# Fitting an antibody to the helix and strand of a DUF503 protein

A tyrosine sits where a strand runs beside a helix in our target, a DUF503 domain-containing protein from Chloroflexota. It offers a binder both an aromatic ring to lean on and a backbone to hydrogen-bond with.

The target sequence: MHIGVCRIMLHLPDSASLKDKRRVARSLSARIRNTFNVAVAEVADQELWQRLTLAVCCVSTDSAHANEMVSKVVVFIEESRQDLELLDYQTEIISGV

The starting antibody Fv: VH: QVQLQESGPGLVKPSETLSLTCTVSGFSVGKNKWHWVRQAPGKGLEWLGVIAGDRFDKYNTPFTSRLTISVDTSKNQFSLKLSSVTAADTAVYYCARMGGLAFDHWGQGTLVTVSS VL: EIVLTQSPDFQSVTPKEKVTITCRASQSVDLLFHWYQQKPDQSPKLLIKHISKLHSGIPSRFSGSGSGTDFTLTINSLEAEDAATYYCQQLFSKPFTFGQGTKLEIK

Predicted structure:
């Protein structure tokens, strides 16, 4: 069994409050979950207004499929919105689970 | 209209610091992700690192102790400094923009030779 | 580190022929995979992004395909201007890496 994991670091240039950030985080997380069969959570920088750090993960019996899912999420976020800047992404496939 | 152009000394002595600047037109240097890539003569391409304004940077692991990438928004430039150079650092150095998660714009490249 | 291995290293080709270049990754990658063309004394130029998406301004005779660890660049009717070195690239995992290159020459 394989787990695809991606840690995604975003900059929110137009966010002026934690309320603004939470609105963006909820909207983006919902779009990711609606498009892909993955779990999504904010995992760092919770108090920063203009930074959003998400983790995304999926399970698969096929490591190529886990890779495909994670890669598609990264591309989806990059293509998604002018109000988000994708700063970095860190990907990992965890095998033998 | 979009142009990236590398500049700097073409010859650097061993143990000294290689310093290059990429001058950008057509894009704001502060709002984009910028990479340095090098190509030793007759060899392939090697990724050196990335910078996104003052928000993020990351370097290829062999270079973490001697490579610095920085941004100057007032001049719309970003720069590379590589310390303690040897002959193995002789290469053509390219700056590149990452757009849509691909390197969609490249500078012309500048050859840097490390020699006594 | 993900190693990309291209095949062949060199190919001498006749104009109007179909040319196929392969790239094999040491571990699975996917959409974060691209092809570049580098003509002599020039910088690399993006040809195909995300496996199969033709970059703006690139002729339709170029195409890309593949998945997992195996990827292919195809030139369906080679033209003289296509003589160049071709590189695959992965941006799935840092450090970002390129294939060693495939040089095409015209017979």
């Amino acid at each position: 069994m394989h787990i695809g994991v991606c840690r995604i670091m975003l900059h929110l240039p137009d966010s002026a409050s934690l309320k603004d950030k939470r609105r963006v985080a909820r909207s983006l997380s919902a779009r990711i979950r609606n498009t892909f069969n993955v779990a999504v959570a904010e995992v760092a920088d919770q108090e920063l207004w203009q930074r959003l750090t998400l983790a995304v993960c999926c399970v698969s019996t096929d490591s190529a499929h886990a890779n495909e899912m994670v890669s598609k999420v990264v591309v989806f976020i990059e293509e998604s919105r002018q109000d988000l800047e994708l700063l970095d992404y860190q990907t990992e496939i965890i095998s033998g689970v | 209209q979009v142009q990236l152009q590398e500049s700097g000394p073409g010859l650097v002595k061993p143990s000294e610091t290689l310093s290059l600047t990429c001058t950008v037109s057509g894009f704001s240097v502060g709002k984009n992700k910028w990479h340095w890539v090098r190509q030793a003569p007759g060899k392939g391409l090697e990724w050196l690192g990335v910078i996104a304004g003052d928000r993020f940077d990351k370097y290829n692991t062999p270079f973490t102790s001697r490579l610095t990438i920085s941004v100057d928004t007032s001049k719309n430039q970003f720069s590379l400094k590589l310390s303690s150079v040897t002959a193995a650092d002789t290469a053509v150095y390219y700056c590149a923009r990452m757009g849509g998660l691909a390197f969609d714009h490249w500078g012309q490249g500048t050859l840097v030779t490390v020699s006594s | 580190e993900i190693v990309l291995t291209q095949s062949p290293d060199f190919q001498s080709v006749t104009p109007k022929e179909k040319v196929t270049i392969t790239c094999r990754a040491s571990q699975s990658v996917d959409l974060l995979f691209h092809w570049y063309q580098q003509k002599p004394d020039q910088s690399p130029k993006l040809l195909i992004k995300h496996i199969s998406k033709l970059h703006s301004g690139i002729p339709s005779r170029f195409s890309g395909s593949g998945s997992g660890t195996d990827f292919t660049l195809t030139i369906n009717s080679l033209e003289a201007e296509d003589a160049a070195t071709y590189y695959c690239q992965q941006l799935f995992s840092k450090p970002f890496t390129f294939g060693q290159g495939t040089k095409l020459e015209i017979k």

Every structure and binding change here is computed, with nothing measured experimentally. Numbering runs sequentially along each chain, without an antibody numbering scheme.

The tyrosine is target Tyr89. At the start, light-chain CDR-L1 lies along the helix, CDR-L3 follows the strand, and the heavy-chain loops cover the region around target Glu78 and Leu87. Each variant is made from the running best, initially this starting design.

## Along the helix and beside the strand

How does heavy-chain p.Phe56Asp + light-chain p.Val29Ala alter the interaction? Predicted binding is essentially unaltered, so the starting design stays.

Heavy-chain Phe56 rests against target Asp88, whereas aspartate finds no lasting partner. Light-chain position 29 only grazes target Asn67 with either side chain. New packing elsewhere, including heavy-chain Ala52 against target Leu87, may offset the missing ring.

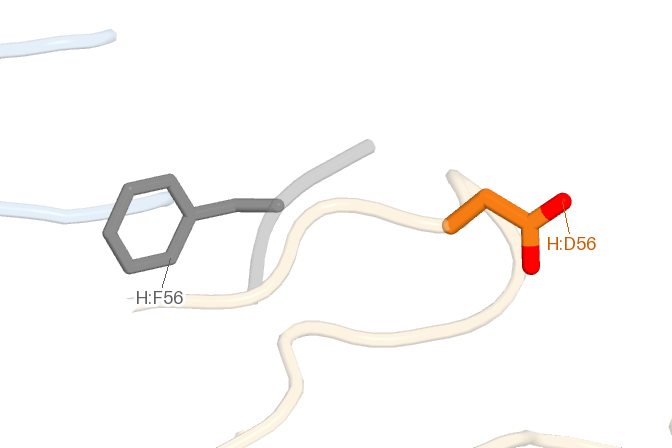
Heavy-chain p.Phe56Asp is shown with the old binder overlaid on the new pose, old side chain gray and new orange, while target residues, blue in other close-ups, are too distant to appear. Here and below, any dashes link polar atoms that lie close in one sampled model; the text counts only contacts that most of the models share.

What is the predicted consequence of light-chain p.Ser28Phe + p.Leu32Gly? Decline, and a large one, so neither replacement is kept.

Light-chain Ser28 makes a backbone hydrogen bond to target Asn67, and light-chain Leu32 nestles against target Ser71 and Tyr89. The variant cannot be placed reliably, leaving its contacts unknown. Added bulk at 28 or a gap at 32 could be responsible.

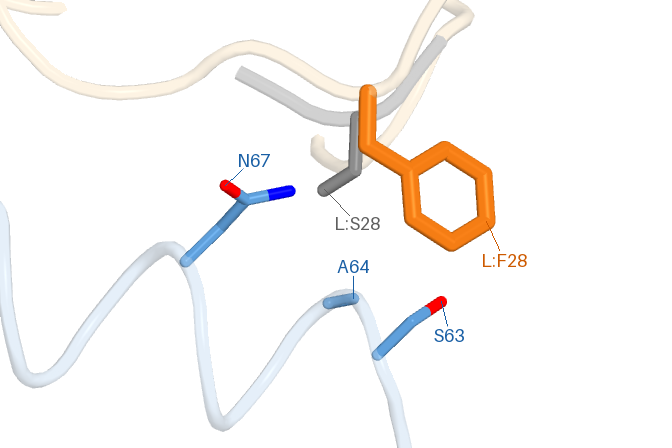
Light-chain p.Ser28Phe appears with target Ser63, Ala64 and Asn67.

Is it true that light-chain p.Asp30Gln + p.Leu32Phe would impair recognition? Yes, recognition is predicted to suffer, and the starting design remains.

Light-chain Gln30 removes a negative charge beside target Glu68, which ought to help. Light-chain Phe32 reaches target Val74, but heavy-chain Leu101 loses that same contact, and heavy-chain Gly100 loses its backbone hydrogen bond to target Glu78. The larger ring may crowd CDR-H3.

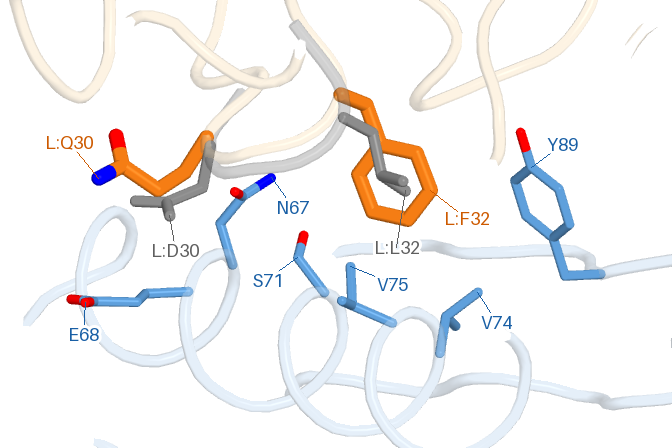
Light-chain p.Asp30Gln + p.Leu32Phe is shown with target Glu68, Ser71, Val74 and Tyr89.

Does light-chain p.Asp30Leu + p.Leu91Val undermine what the running best does well? No, it builds on it, improving predicted binding and becoming the running best.

Light-chain Leu30 lies against target Glu68 without aspartate's like charge and adds a backbone hydrogen bond to target Ser71. Light-chain Val91 preserves the backbone bond to target Tyr89, although light-chain Leu32 and Lys94 lose their contacts with that tyrosine. Relief of repulsion is a plausible explanation, but the two replacements are not tested separately.

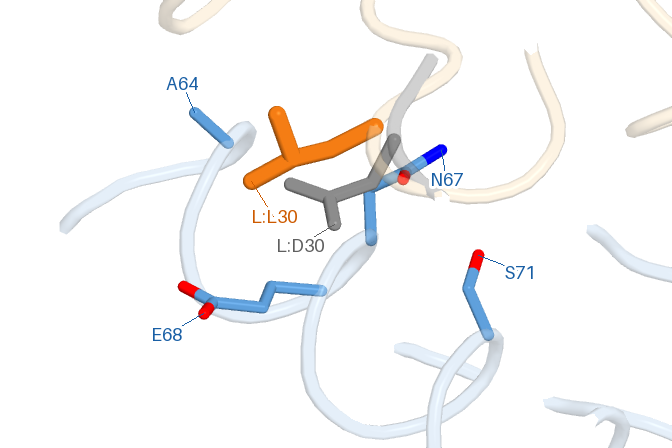
Light-chain p.Asp30Leu sits among target Ala64, Asn67, Glu68 and Ser71.

What does heavy-chain p.Ala52Ile + light-chain p.Leu31Val do to the interaction? The modelled interaction is enhanced, and both replacements carry forward.

Heavy-chain Ala52 scarcely reaches the strand, while isoleucine is long enough to meet target Leu87, a natural hydrophobic partner. Heavy-chain Lys33 also gains packing against target Leu86. Light-chain Val31 keeps leucine's contact with target Lys72 but gives up target Ser71. A closer fit along the strand may account for the gain.

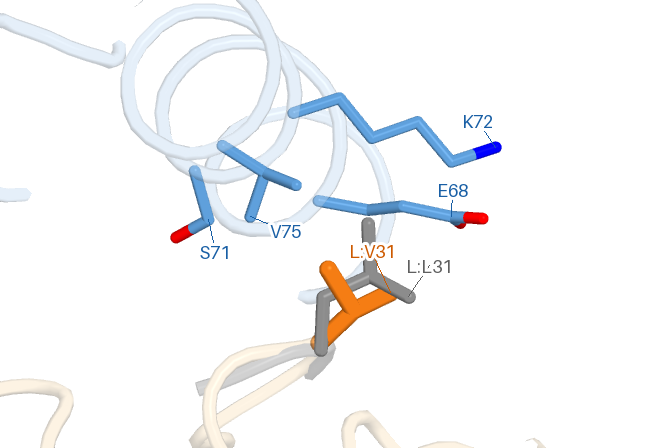
Light-chain p.Leu31Val appears beside target Glu68, Ser71, Lys72 and Val75.

Which word describes binding after light-chain p.Val31Gln + p.Leu32Asn? Decline, predicted to be steep, so the running best stands.

Light-chain Gln31 touches target Ser71 as well as Lys72, but light-chain Asn32 only skims the helix where leucine sat against target Ser71. A new salt bridge from heavy-chain Lys58 to target Asp88 does not rescue the variant. Polar amides may pay more to shed water here than they recover in contacts.

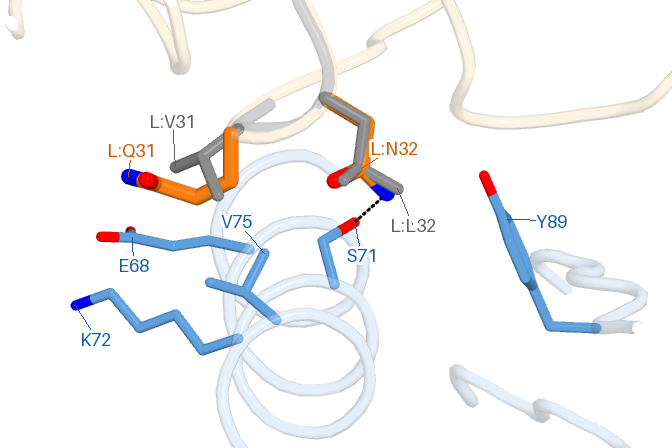
Light-chain p.Val31Gln + p.Leu32Asn is drawn with target Ser71, Lys72, Val75 and Tyr89.

## Around target Asn67 and the ends of the strand

Would light-chain p.Leu30Gly + p.Phe92Tyr impair recognition? No, recognition is predicted to improve, making this the running best.

Light-chain Tyr92 retains phenylalanine's packing against target Asn67 and Thr91 and adds a hydrogen bond to that asparagine. Light-chain Gly30 surrenders most of leucine's contact, yet its neighbours gain: Val31 makes packing and a backbone hydrogen bond with target Ser71, and Leu32 recovers target Tyr89. Glycine may let the loop settle, though either replacement could drive the improvement.

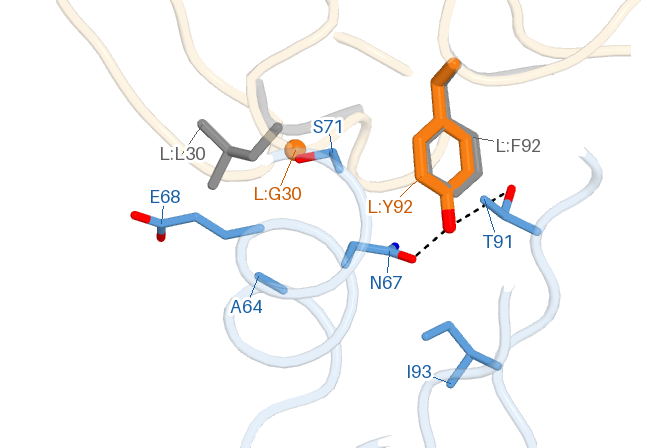
Light-chain p.Leu30Gly + p.Phe92Tyr appears with target Asn67, Glu68, Ser71 and Thr91.

Does heavy-chain p.Arg55Phe + light-chain p.Tyr92Leu undercut the running best? No, it keeps pace in predicted binding, without displacing it.

Heavy-chain Phe55 still meets target His11 and Arg51, but lacks arginine's hydrogen bond to the histidine and its salt bridge to target Glu85. Light-chain Leu92 holds target Thr91 and releases Asn67. A salt bridge gained between heavy-chain Lys58 and target Asp88 may compensate.

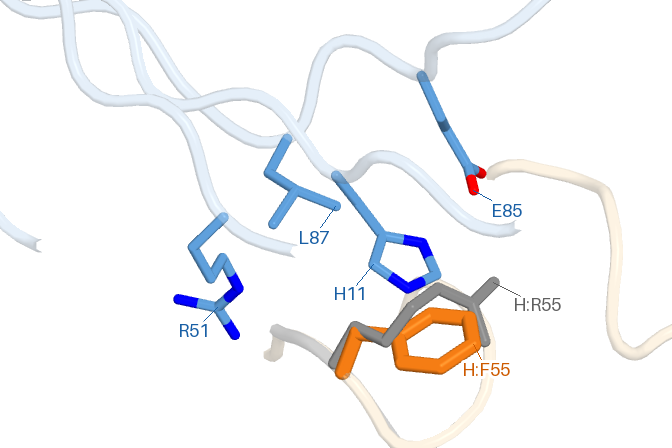
Heavy-chain p.Arg55Phe is shown with target His11, Arg51, Glu85 and Leu87.

How does light-chain p.Val91Thr + p.Tyr92Ile change the interaction? Its computed strength stays about the same, and the pair is not adopted.

Light-chain Thr91 resembles valine in shape and keeps the backbone hydrogen bond to target Tyr89. Light-chain Ile92 loses target Asn67 but stays against Thr91, suggesting that the tyrosine's hydrogen bond is dispensable.

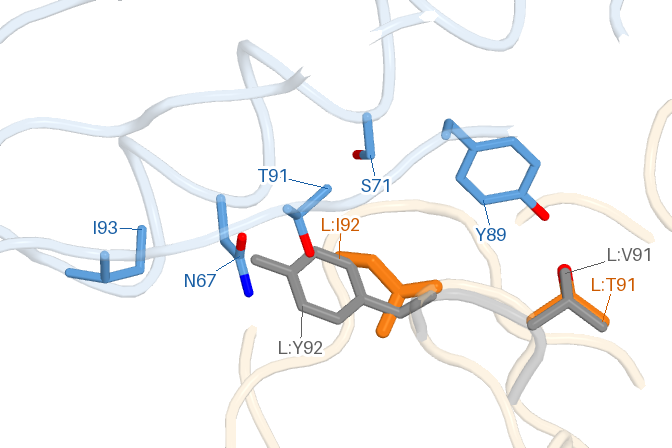
Light-chain p.Val91Thr + p.Tyr92Ile lies near target Asn67, Tyr89 and Thr91.

## Across the seam between helix and strand

What follows from heavy-chain p.Leu101Ser + light-chain p.Val31Lys? Decline: predicted binding is far weaker, and the variant is set aside.

Heavy-chain Leu101 spans target Val74, Val75, Glu78 and Tyr89. Serine trades that packing for hydrogen bonding to the glutamate, which loses its salt bridge with heavy-chain Lys33 and its bond to the heavy-chain Gly100 backbone. Meanwhile, light-chain Lys31 puts a positive charge against target Lys72, where valine was neutral. Both changes could be costly.

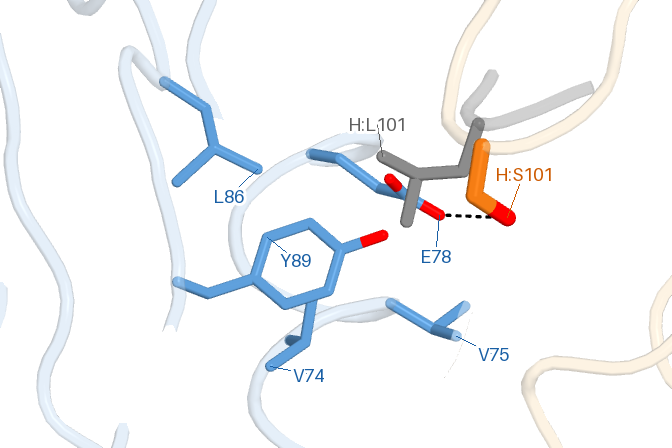
Heavy-chain p.Leu101Ser appears with target Val74, Val75, Glu78 and Tyr89.

Is it true that heavy-chain p.Ile52Val + light-chain p.Tyr92Arg would impair recognition? No, predicted recognition stays steady, and the running best is retained.

Heavy-chain Val52 covers target Glu85 and Leu87, as isoleucine does. Light-chain Arg92 keeps a hydrogen bond to target Asn67 and packing against target Thr91, whose backbone it also bonds to. Each seems an adequate stand-in.

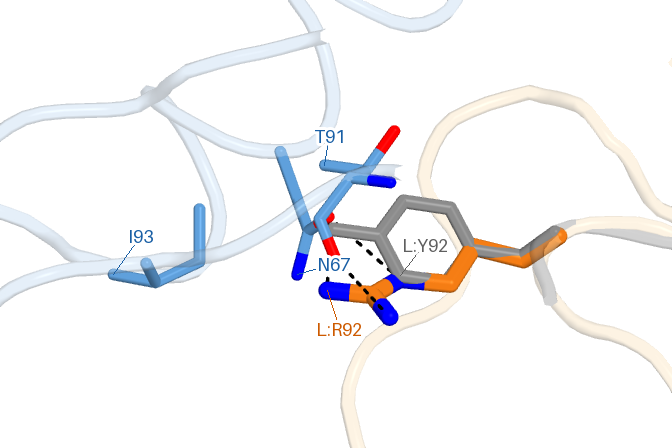
Light-chain p.Tyr92Arg is drawn beside target Asn67, Thr91 and Ile93.

Does heavy-chain p.Ile52Leu + light-chain p.Leu32Ser undermine the running best? Yes, predicted binding weakens, so neither replacement carries forward.

Heavy-chain Leu52 keeps isoleucine's partners, although heavy-chain Arg55 slips off target Leu87. Light-chain Ser32 loses target Tyr89 and hardly reaches Ser71. That missing packing is the likelier cause, consistent with the earlier glycine and asparagine variants.

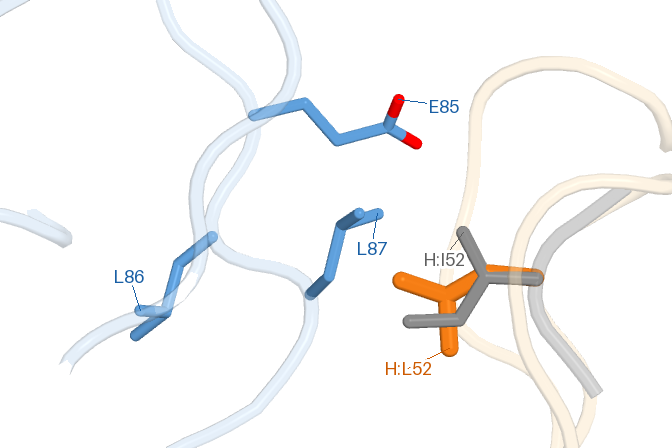
Heavy-chain p.Ile52Leu sits alongside target Glu85, Leu86 and Leu87.

How does heavy-chain p.Phe56Ser + light-chain p.Leu32Phe affect the interaction? The modelled interaction is diminished, leaving the running best in place.

Heavy-chain Ser56 gives up the ring's contacts with target Leu87 and Asp88. Light-chain Phe32 again reaches target Val74 while heavy-chain Leu101 loses it. Since an earlier variant tolerates losing heavy-chain Phe56, suspicion falls mainly on the extra bulk at light-chain 32.

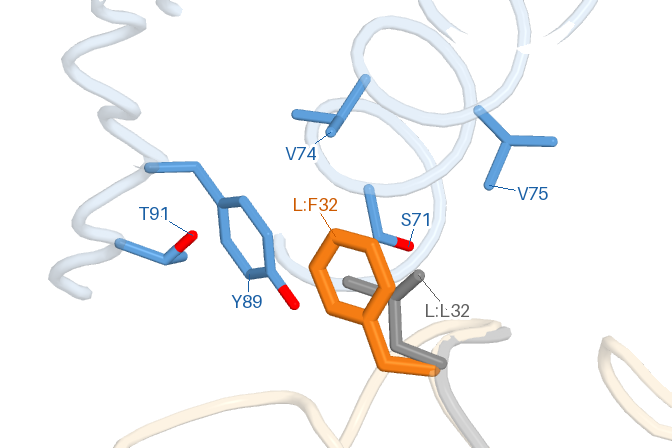
Light-chain p.Leu32Phe is shown among target Ser71, Val74, Val75 and Tyr89.

What verdict sums up heavy-chain p.Lys33Phe + p.Gly100Lys? Decline, according to the prediction, and the pair is dropped.

Heavy-chain Lys33 forms a salt bridge with target Glu78 and a hydrogen bond to the target Leu86 backbone. Phenylalanine offers only packing, against target Leu86 and Leu87. Heavy-chain Lys100 loses glycine's backbone bond and merely brushes target Glu78 and Glu79. A complementary charge apparently needs suitable geometry to help.

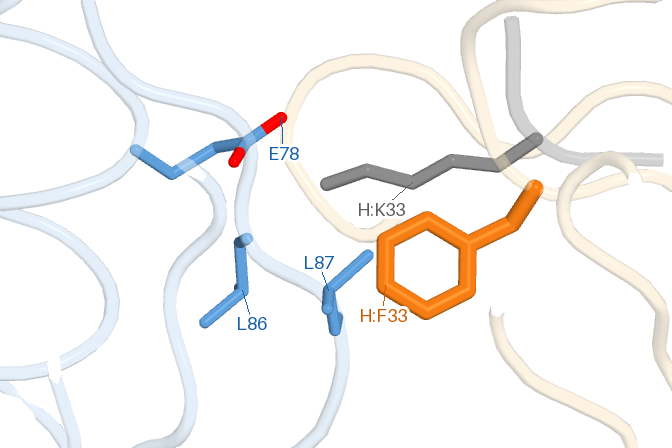
Heavy-chain p.Lys33Phe appears with target Glu78, Leu86 and Leu87.

Would heavy-chain p.Leu101Asn + light-chain p.Ser28Asp impair recognition? No, it is expected to hold steady, and the running best stays.

Heavy-chain Asn101 retains only target Glu78 from leucine's partners, while light-chain Leu32 picks up target Val74. Light-chain Asp28 preserves hydrogen bonding to target Asn67 and packs there instead of against target Ala64. The contacts do not fully explain this tolerance, but it cautions against blaming the heavy-chain Ser101 variant's decline on lost packing alone.

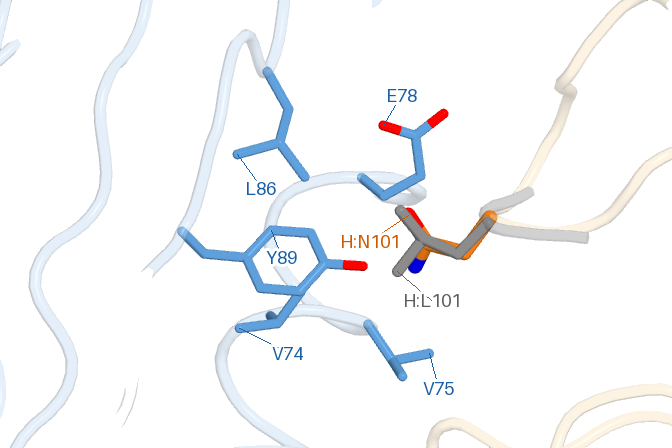
Heavy-chain p.Leu101Asn is drawn with target Val74, Val75, Glu78 and Tyr89.

Does light-chain p.Val91Thr + p.Tyr92Leu erode what the running best does well? No, predicted binding keeps pace, though the pair is not taken up.

Light-chain Thr91 maintains the backbone bond to target Tyr89. Light-chain Leu92, like isoleucine before it, lets go of target Asn67 and remains against Thr91, which again appears sufficient.

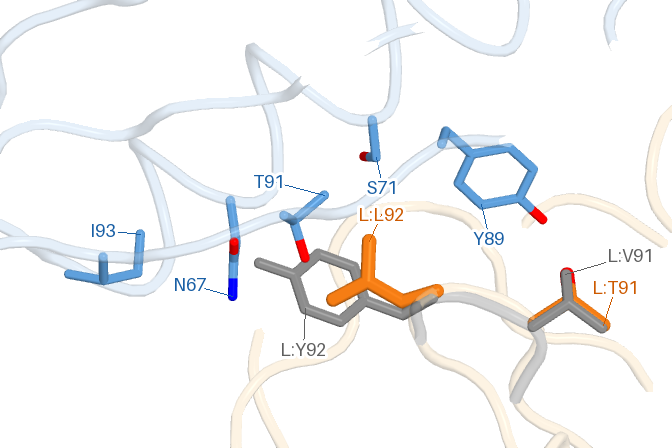
Light-chain p.Val91Thr + p.Tyr92Leu appears beside target Asn67, Tyr89 and Thr91.

## The whole interface

The overall best design carries heavy-chain p.Ala52Ile and light-chain p.Asp30Gly + p.Leu31Val + p.Leu91Val + p.Phe92Tyr. It is predicted to bind far better than the start, with a confidently modelled interface.

Its sequence: VH: QVQLQESGPGLVKPSETLSLTCTVSGFSVGKNKWHWVRQAPGKGLEWLGVIIGDRFDKYNTPFTSRLTISVDTSKNQFSLKLSSVTAADTAVYYCARMGGLAFDHWGQGTLVTVSS VL: EIVLTQSPDFQSVTPKEKVTITCRASQSVGVLFHWYQQKPDQSPKLLIKHISKLHSGIPSRFSGSGSGTDFTLTINSLEAEDAATYYCQQVYSKPFTFGQGTKLEIK

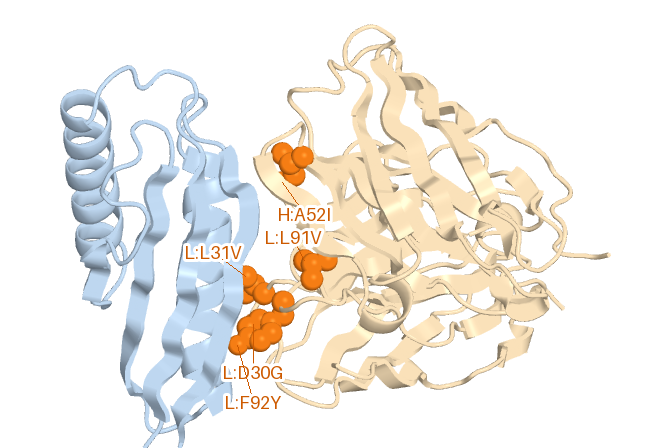
The final complex shows the target in pale blue and the binder in pale orange, with side chains that differ from the start as orange spheres.

What does this target want? Because replacements come in pairs, preferences at single positions are inferences. Along the helix, the predictions favor leucine at light-chain 32, against target Ser71 and Tyr89: every variant with a smaller, polar or aromatic residue there fares worse. They also favor valine at light-chain 31 and an uncharged residue at light-chain 30, with glycine in the best design.

On the heavy-chain side, they favor Lys33 and Gly100 to engage target Glu78, and isoleucine or valine at 52 to cover target Leu87. Heavy-chain Leu101 bridges helix and strand, though asparagine is tolerated in one pairing, as are individual changes at heavy-chain 55 and 56 within their pairs.

Along the strand, valine or threonine at light-chain 91 supports the backbone bond to target Tyr89, and light-chain 92 accepts varied side chains that reach target Thr91. Light-chain Lys94 pairs with target Asp88 but is never varied.

The predictions favor avoiding like charges beside target Glu68 and Lys72, preserving the polar contacts around target Glu78, and neither emptying nor overfilling the space beside target Tyr89.